User: The target is the molecular chaperone Skp from Halothiobacillus: MSLLVLLFAFVGQASAGSVKVGYVNSVALMEQAPQADMAKQALEQEFSPREQEINDLQQQVQGLQNKLDKDGASMSDAERTKLHQQIDQKMLRIQQKQNDFQDDLNLKKSEALGKLQQTVLQAIKEVAAKNGYELVVSDGVVYAAPTVNITNLVAERLKEMVKAKK

The starting nanobody, numbered sequentially along the chain, is: QVQLQESGGGLVQPGGSLRLSCAASGSIADLNNIGWYRQDPGKGRELVALILSNGGTLYAGSVKGRFTISRDNAKNTVYLEMSSLKPEDTAVYYCNAMLRPGSVSFENFWGQGTQVTVSS

A model of the two together, with the target as the first chain:
């Protein structure tokens, strides 16, 4: 009775036809993920007050330079020297705060992007495991039929992940 | 995305003049803290001049009265007019700009730099 040999060959062919591949639009996921909005809000909360502080220093320097421009010829040498020193000190502080702002912003953007990418990857892995996807592709895809596109499924998982943390 | 490109650097004698240009690939009307920085090799960048969003200007004390910063929004260009140049003004000059406070994103843009050399 050779039925076991035929079943083994038939099982091999059926197994070869069961690979499930998904596609995600990673740009769309990064743009629509609620975690991206949360990261943007956190950056604004940290950096908006720091930018306001820099703007306030700039306005202070502008006031001192205007005083020199209007009244400088009638000032004593000592008063002119003091104003120049105040301007120079504040310009240095503006430069230091702008440099710190730029360095911190670059670091925080890079960290936020890395965390968002890890969160999106986790959501993709969970959706894949739940739905039996064995491979998920993203960048460099020339064409994917709508039936393999799991972007919205992953996007819904990302929304669930935010709610679960509350 | 805004890209910045400096030009107008070169070799000049003490007391001479140069005009630096910073051409932007996009609109500069929404940019804040548009300015010029300079850097000697191996040192940090020094703030030279800024244009504020209200149109006011700021200058480092070492260049006040000798340098003038200006912008032409129609040409998407920022200028640094440099006069009475000194050997101490020798540096690579960089253009920098940031998006306005409270905008959708915080973007910081730098040019590639233009060399200014003041020597006899």
């Amino acid at each position: 009775m050779s039925l076991l040999v035929l079943l083994f060959a038939f099982v091999g062919q059926a197994s070869a036809g069961s690979v499930k591949v998904g596609y995600v639009n990673s740009v769309a996921l990064m743009e629509q993920a609620p975690q991206a909005d949360m990261a943007k809000q956190a950056l604004e909360q940290e950096f908006s007050p720091r930018e306001q502080e820099i703007n306030d220093l700039q306005q202070q320097v502008q006031g001192l330079q205007n005083k020199l421009d209007k009244d400088g010829a009638s000032m004593s040498d000592a008063e002119r020297t003091k104003l120049h020193q105040q301007i120079d000190q504040k310009m240095l502080r503006i430069q230091q705060k702008q440099n710190d702002f730029q360095d911190d912003l670059n670091l925080k953007k890079s960290e936020a992007l890395g965390k968002l990418q890890q969160t999106v990857l986790q959501a993709i892995k969970e959706v894949a495991a739940k739905n039996g996807y064995e491979l998920v592709v993203s960048d460099g895809v020339v064409y994917a039929a709508p039936t393999v596109n799991i972007t919205n499924l992953v996007a819904e998982r990302l929304k669930e992940m935010v709610k679960a943390k509350k | 995305q805004v890209q910045l490109q400096e030009s107008g650097g070169g070799l000049v004698q003490p007391g001479g003049s140069l005009r630096l240009s910073c051409a932007a690939s996009g609109s500069i009307a929404d940019l804040n803290n548009i300015g010029w920085y300079r850097q000697d090799p191996g040192k940090g960048r020094e703030l030279v001049a800024l244009i504020l969003s209200n149109g006011g200007t700021l200058y480092a004390g070492s260049v006040k009265g000798r340098f003038t910063i200006s912008r032409d929004n129609a040409k998407n260009t920022v200028y640094l007019e440099m006069s009475s140049l000194k050997p101490e003004d020798t540096a690579v000059y960089y253009c920098n700009a940031m998006l306005r406070p409270g905008s959708v994103s915080f973007e910081n843009f730098w040019g590639q730099g233009t060399q200014v050399t003041v020597s006899s």

Advisor: Every structure here is a computed model of target and binder, and every binding outcome is a prediction drawn from those models.

User: After the binder mutations L50→N/L58→W, does predicted binding go down?

Advisor: Yes, sharply. Both CDR2 leucines rest against a target helix, L50 on Q58 and L58 on Q58, V61 and Q62. The variant has no reliable pose, so I can only infer that polar asparagine, bulky tryptophan or both spoil that fit.

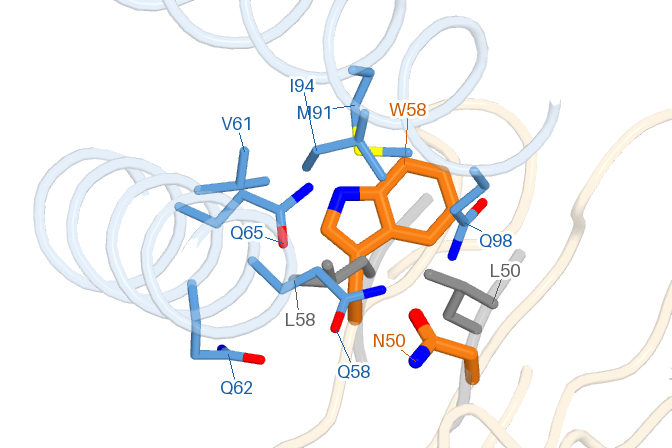
L50→N/L58→W near target Q58, V61 and Q62, with old side chains gray, new ones orange and target residues blue. Only one of the repeated predictions is pictured each time, with dashes for its possible hydrogen bonds; a bond that most other predictions lack is treated as absent in the text.

User: Does L50→K/N54→Y/M98→L make this a better binder?

Advisor: No, it is predicted to be worse. In CDR2, L50 touches target Q58 and N54 hydrogen-bonds to target Q62, while CDR3's M98 lies against target F101. The variant cannot be placed confidently, so the responsible change is unclear.

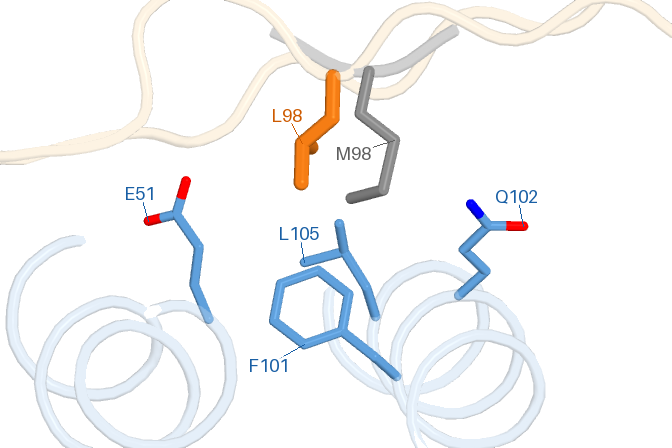
M98→L with target F101, Q102 and L105.

User: Is T57→L/L58→P/L99→A expected to increase affinity?

Advisor: No, a large decrease is expected, again without a dependable pose. CDR2's T57 and CDR3's L99 only graze the target. L58 has more to lose, and proline could both remove its packing and distort the strand, though it is not tested alone.

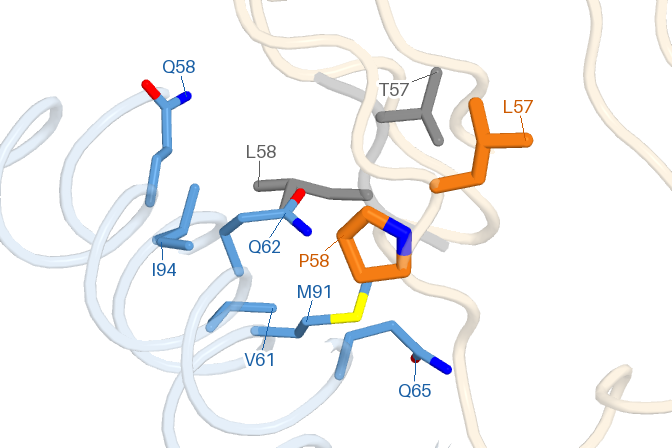
T57→L/L58→P with target Q58, V61, Q62 and Q65.

User: After N32→T/V104→D, does predicted binding drop?

Advisor: No, it stays about level. In CDR3, D104 forms a salt bridge with target K40, which valine only brushed, and CDR1's T32 just reaches target E51. The pose shifts, adding packing elsewhere but losing hydrogen bonds to target Q62 and Q102, so gains and losses may cancel. The starting design remains the incumbent.

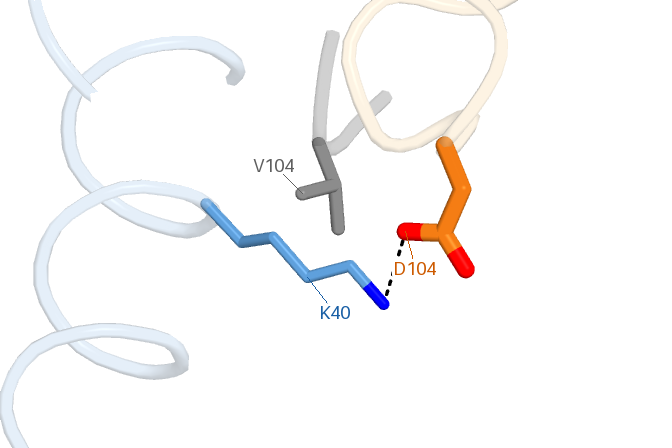
V104→D with target K40, the old binder laid onto the new pose.

User: Does L52→V/S103→I make a better binder?

Advisor: Yes, by prediction, and this variant becomes the incumbent. CDR3's S103 hardly meets target E44, whereas isoleucine nestles against target E44, F47, E51, F101 and L105. Covering that partly hydrophobic patch plausibly helps, though both mutations arrive together. CDR2's V52 keeps target Q58 but loses Q62, and the backbone of binder T57 gains a hydrogen bond to target Q65.

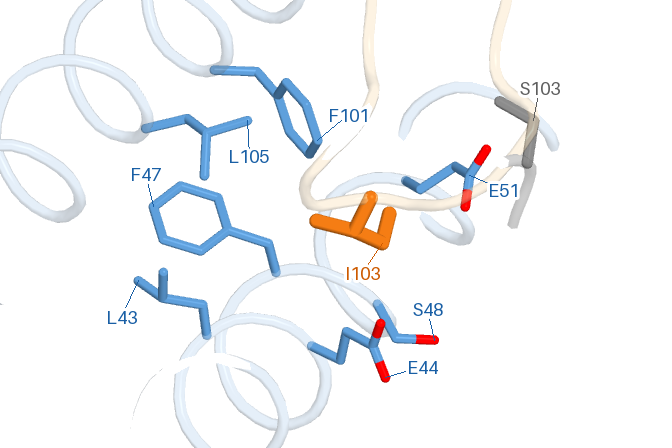
S103→I with target E44, F47, E51, F101 and L105, the old binder laid onto the new pose.

User: Is G56→Y/T57→S expected to raise affinity?

Advisor: No, a steep fall is expected, and no trustworthy pose emerges. In CDR2, G56 skims target Q62 and T57 bonds to target Q65 through its backbone. Serine could keep that bond, so perhaps tyrosine crowds the helix or the turn needs glycine's flexibility.

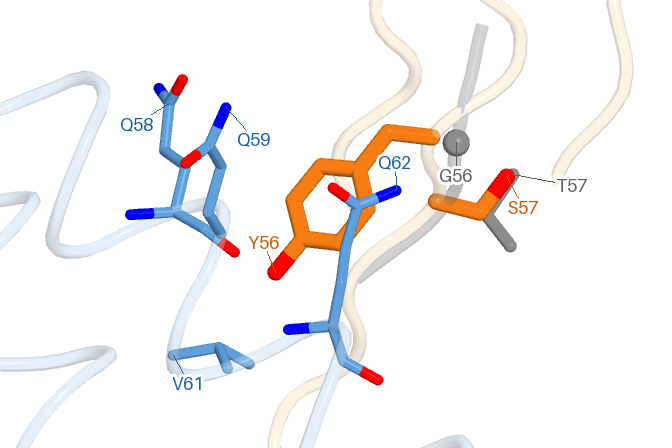
G56→Y/T57→S near target Q58, Q59 and Q62, the variant laid onto the earlier design's pose.

User: After N54→T/Y59→F/R100→F, does predicted binding go down?

Advisor: Yes, a long way. In the incumbent's CDR2, N54 hydrogen-bonds to target Q62 and the Y59 backbone to target Q65. CDR3's R100 forms a salt bridge with target E51, which phenylalanine cannot do. That loss may matter, but the variant's pose is too uncertain to tell.

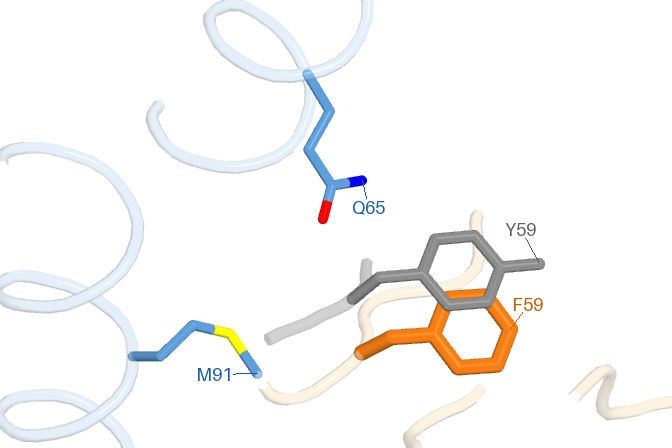
Y59→F with target Q65 and M91.

User: Does N54→D/V104→L improve the binder?

Advisor: No, it is predicted to be about the same, so neither mutation is kept. CDR2's D54 gives up the hydrogen bond to target Q62 and only grazes Q59. In CDR3, L104 does what valine did, leaning on target K40 and L43 with a backbone bond to K109.

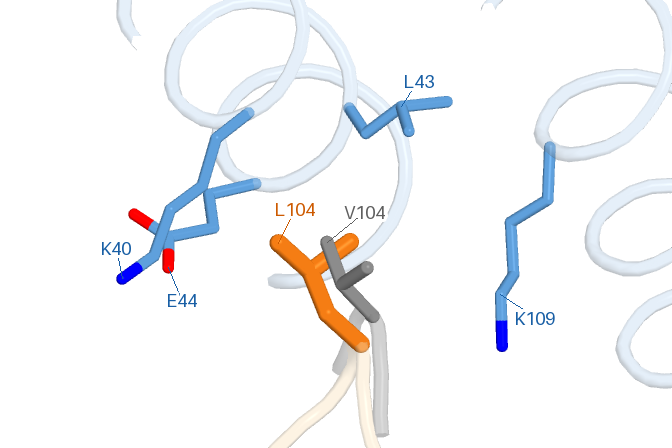
V104→L with target K40, L43, E44 and K109.

User: Is N32→Y/V104→L expected to increase affinity?

Advisor: Yes, an increase is expected, making this the incumbent. CDR1's N32 has no lasting contact, but the longer tyrosine reaches target N55 with a hydrogen bond. L104 adds packing on target E44, and the backbones of framework G61 and S62 bond to target H84 and D88. Since V104→L brings no gain alongside N54→D, tyrosine is the likelier contributor, though it is not isolated.

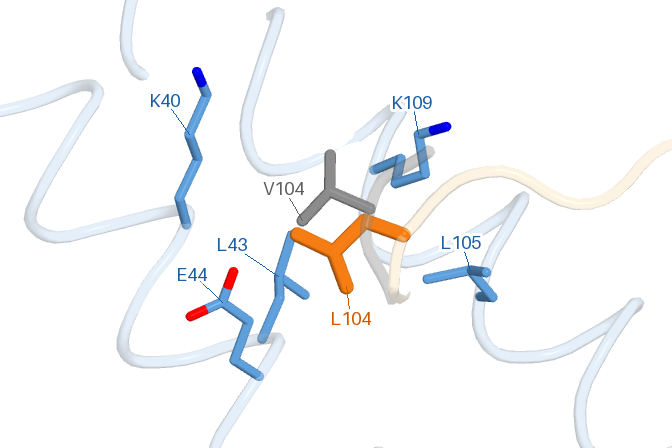
V104→L with target K40, L43, E44, L105 and K109.

User: After A29→S/S105→D, does predicted binding weaken?

Advisor: No, it holds roughly steady, and the incumbent stays. CDR1 position 29 makes no stable contact either way. In CDR3, D105 turns serine's glancing touch into a salt bridge with target K109. Such a pair may gain little because both charges are already comfortable in water.

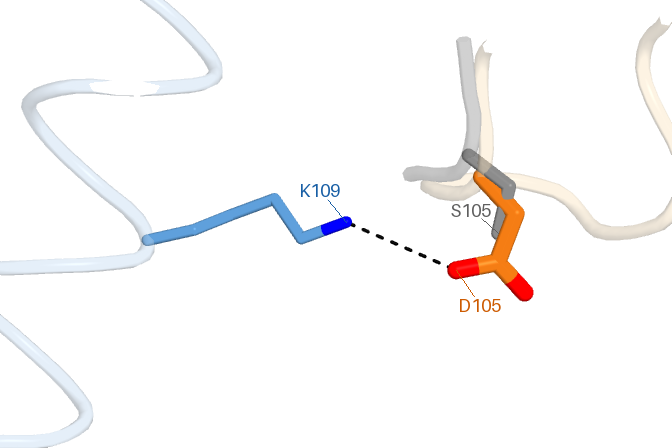
S105→D with target K109.

User: Does R100→G/I103→F make a better binder?

Advisor: No, a far worse one in the prediction. Glycine removes the salt bridge to target E51 and may loosen CDR3. F103 keeps isoleucine's contact with target E44 and adds L43, but the framework bonds to target H84 and D88 disappear. Both variants replacing R100 fare badly, suggesting that arginine matters, though each carries other mutations.

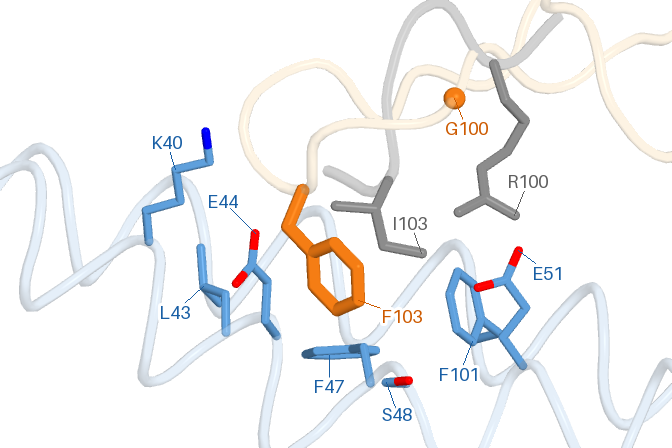
R100→G/I103→F with target L43, E44, F47 and E51.

User: Is L31→F/P101→L/S105→D expected to increase affinity?

Advisor: Yes, an increase is expected, and all three pass into the new incumbent. D105 again pairs with target K109, while CDR1 position 31 and CDR3 position 101 have no steady contact before or after. Nearby, binder Y32 gains packing on target E51, and binder N33 hydrogen-bonds to target Q58 and Q98. The same salt bridge brings no gain with A29→S, so the other two mutations may help by reshaping the loops.

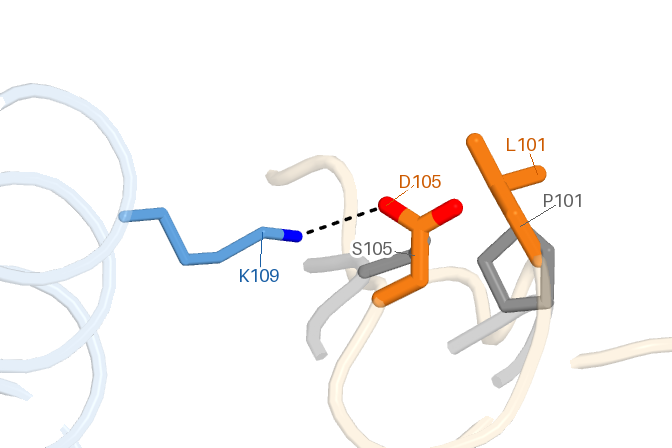
P101→L/S105→D with target K109.

User: After L58→M/M98→L, does predicted binding go down?

Advisor: Yes, it does. CDR2's M58 keeps target Q58, V61 and M91 but trades Q62 for I94. CDR3's L98 keeps target Q98 and adds Q102, while framework L47 loses its packing on target Q95. These modest exchanges do not clearly explain the decline.

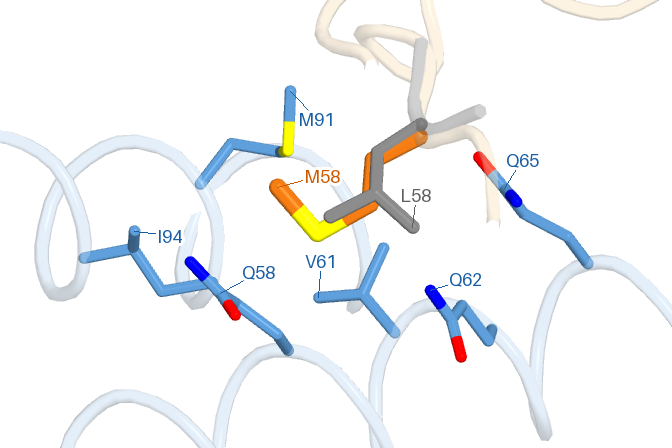
L58→M with target Q58, V61, Q62, M91 and I94.

User: Does N33→Q/Y59→T/M98→Y make a better binder?

Advisor: No, the prediction is about the same, and the incumbent stands. CDR1's Q33 loses asparagine's hydrogen bonds to target Q58 and Q98, and CDR3's Y98 rests on target Q102 instead of Q98. CDR2's T59 keeps the bond to target Q65, which uses only backbone. Framework S62 regains a bond to target D88, perhaps offsetting the losses.

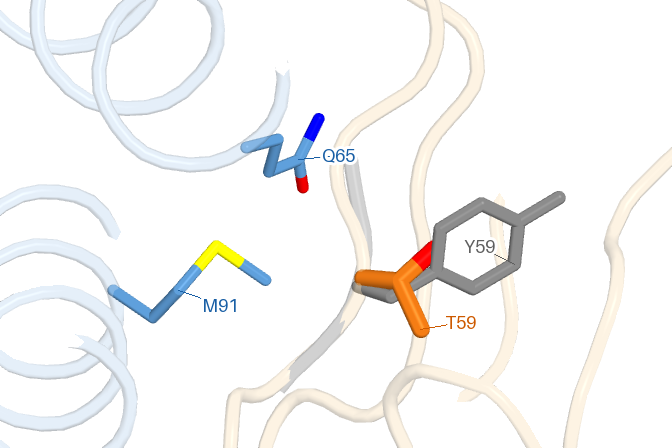
Y59→T with target Q65 and M91.

User: Is Y32→Q/F106→Y expected to increase affinity?

Advisor: No, a decrease is expected. CDR3's Y106 keeps phenylalanine's packing on target F101 and L105 and adds a hydrogen bond to E51. However, CDR1's Q32 loses tyrosine's hold on target E51 and N55, and binder N33 loses both its hydrogen bonds. Weaker CDR1 anchoring is a plausible cause.

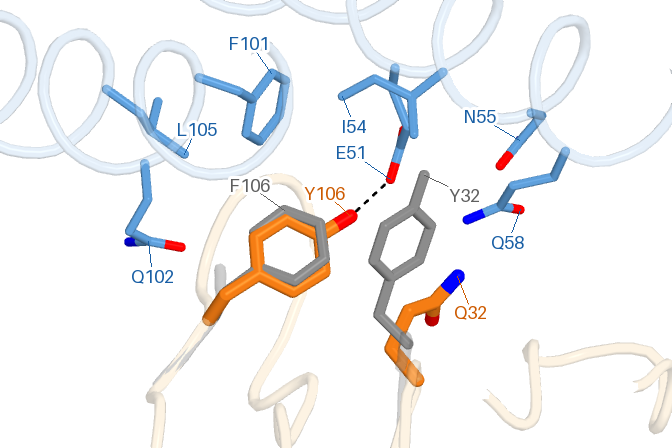
Y32→Q/F106→Y with target E51, N55, F101 and L105.

User: Which design is best overall, and what does this target want?

Advisor: The best carries L31→F/N32→Y/L52→V/P101→L/S103→I/V104→L/S105→D. It is predicted to bind far better than the start, with a confidently modeled interface.

Its sequence is: QVQLQESGGGLVQPGGSLRLSCAASGSIADFYNIGWYRQDPGKGRELVALIVSNGGTLYAGSVKGRFTISRDNAKNTVYLEMSSLKPEDTAVYYCNAMLRLGILDFENFWGQGTQVTVSS

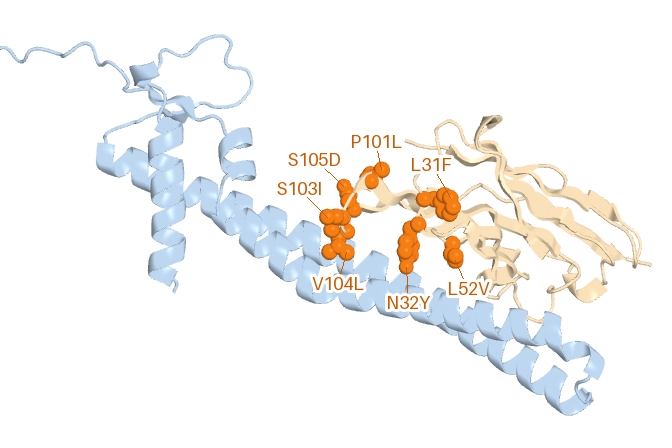
The final complex, with the target pale blue, the binder pale orange and side chains that differ from the start as orange spheres.

The predictions favor hydrophobic CDR3 side chains, I103, L104 and F106, which together cover target L43, E44, F47, F101 and L105. Complementary charges flank them: binder R100 pairs with target E51, and binder D105 with target K109, although an added salt bridge need not help by itself.

Along the glutamine-rich helices, they favor binder Y32 reaching target E51 and N55, and leucine at binder position 58 against target Q58, V61, Q62 and M91. Binder N33 bonds to target Q58 and Q98, but seems less essential. The framework contributes too, with Y37, R45 and L47 at target Q95, G61 at target H84 and D88, and K64 paired with target D69.

The changes to avoid are replacing binder L58 or R100, putting polar or charged residues at 50, adding bulk at 56 and giving up the tyrosine at 32. Each warning is an inference from variants carrying several mutations.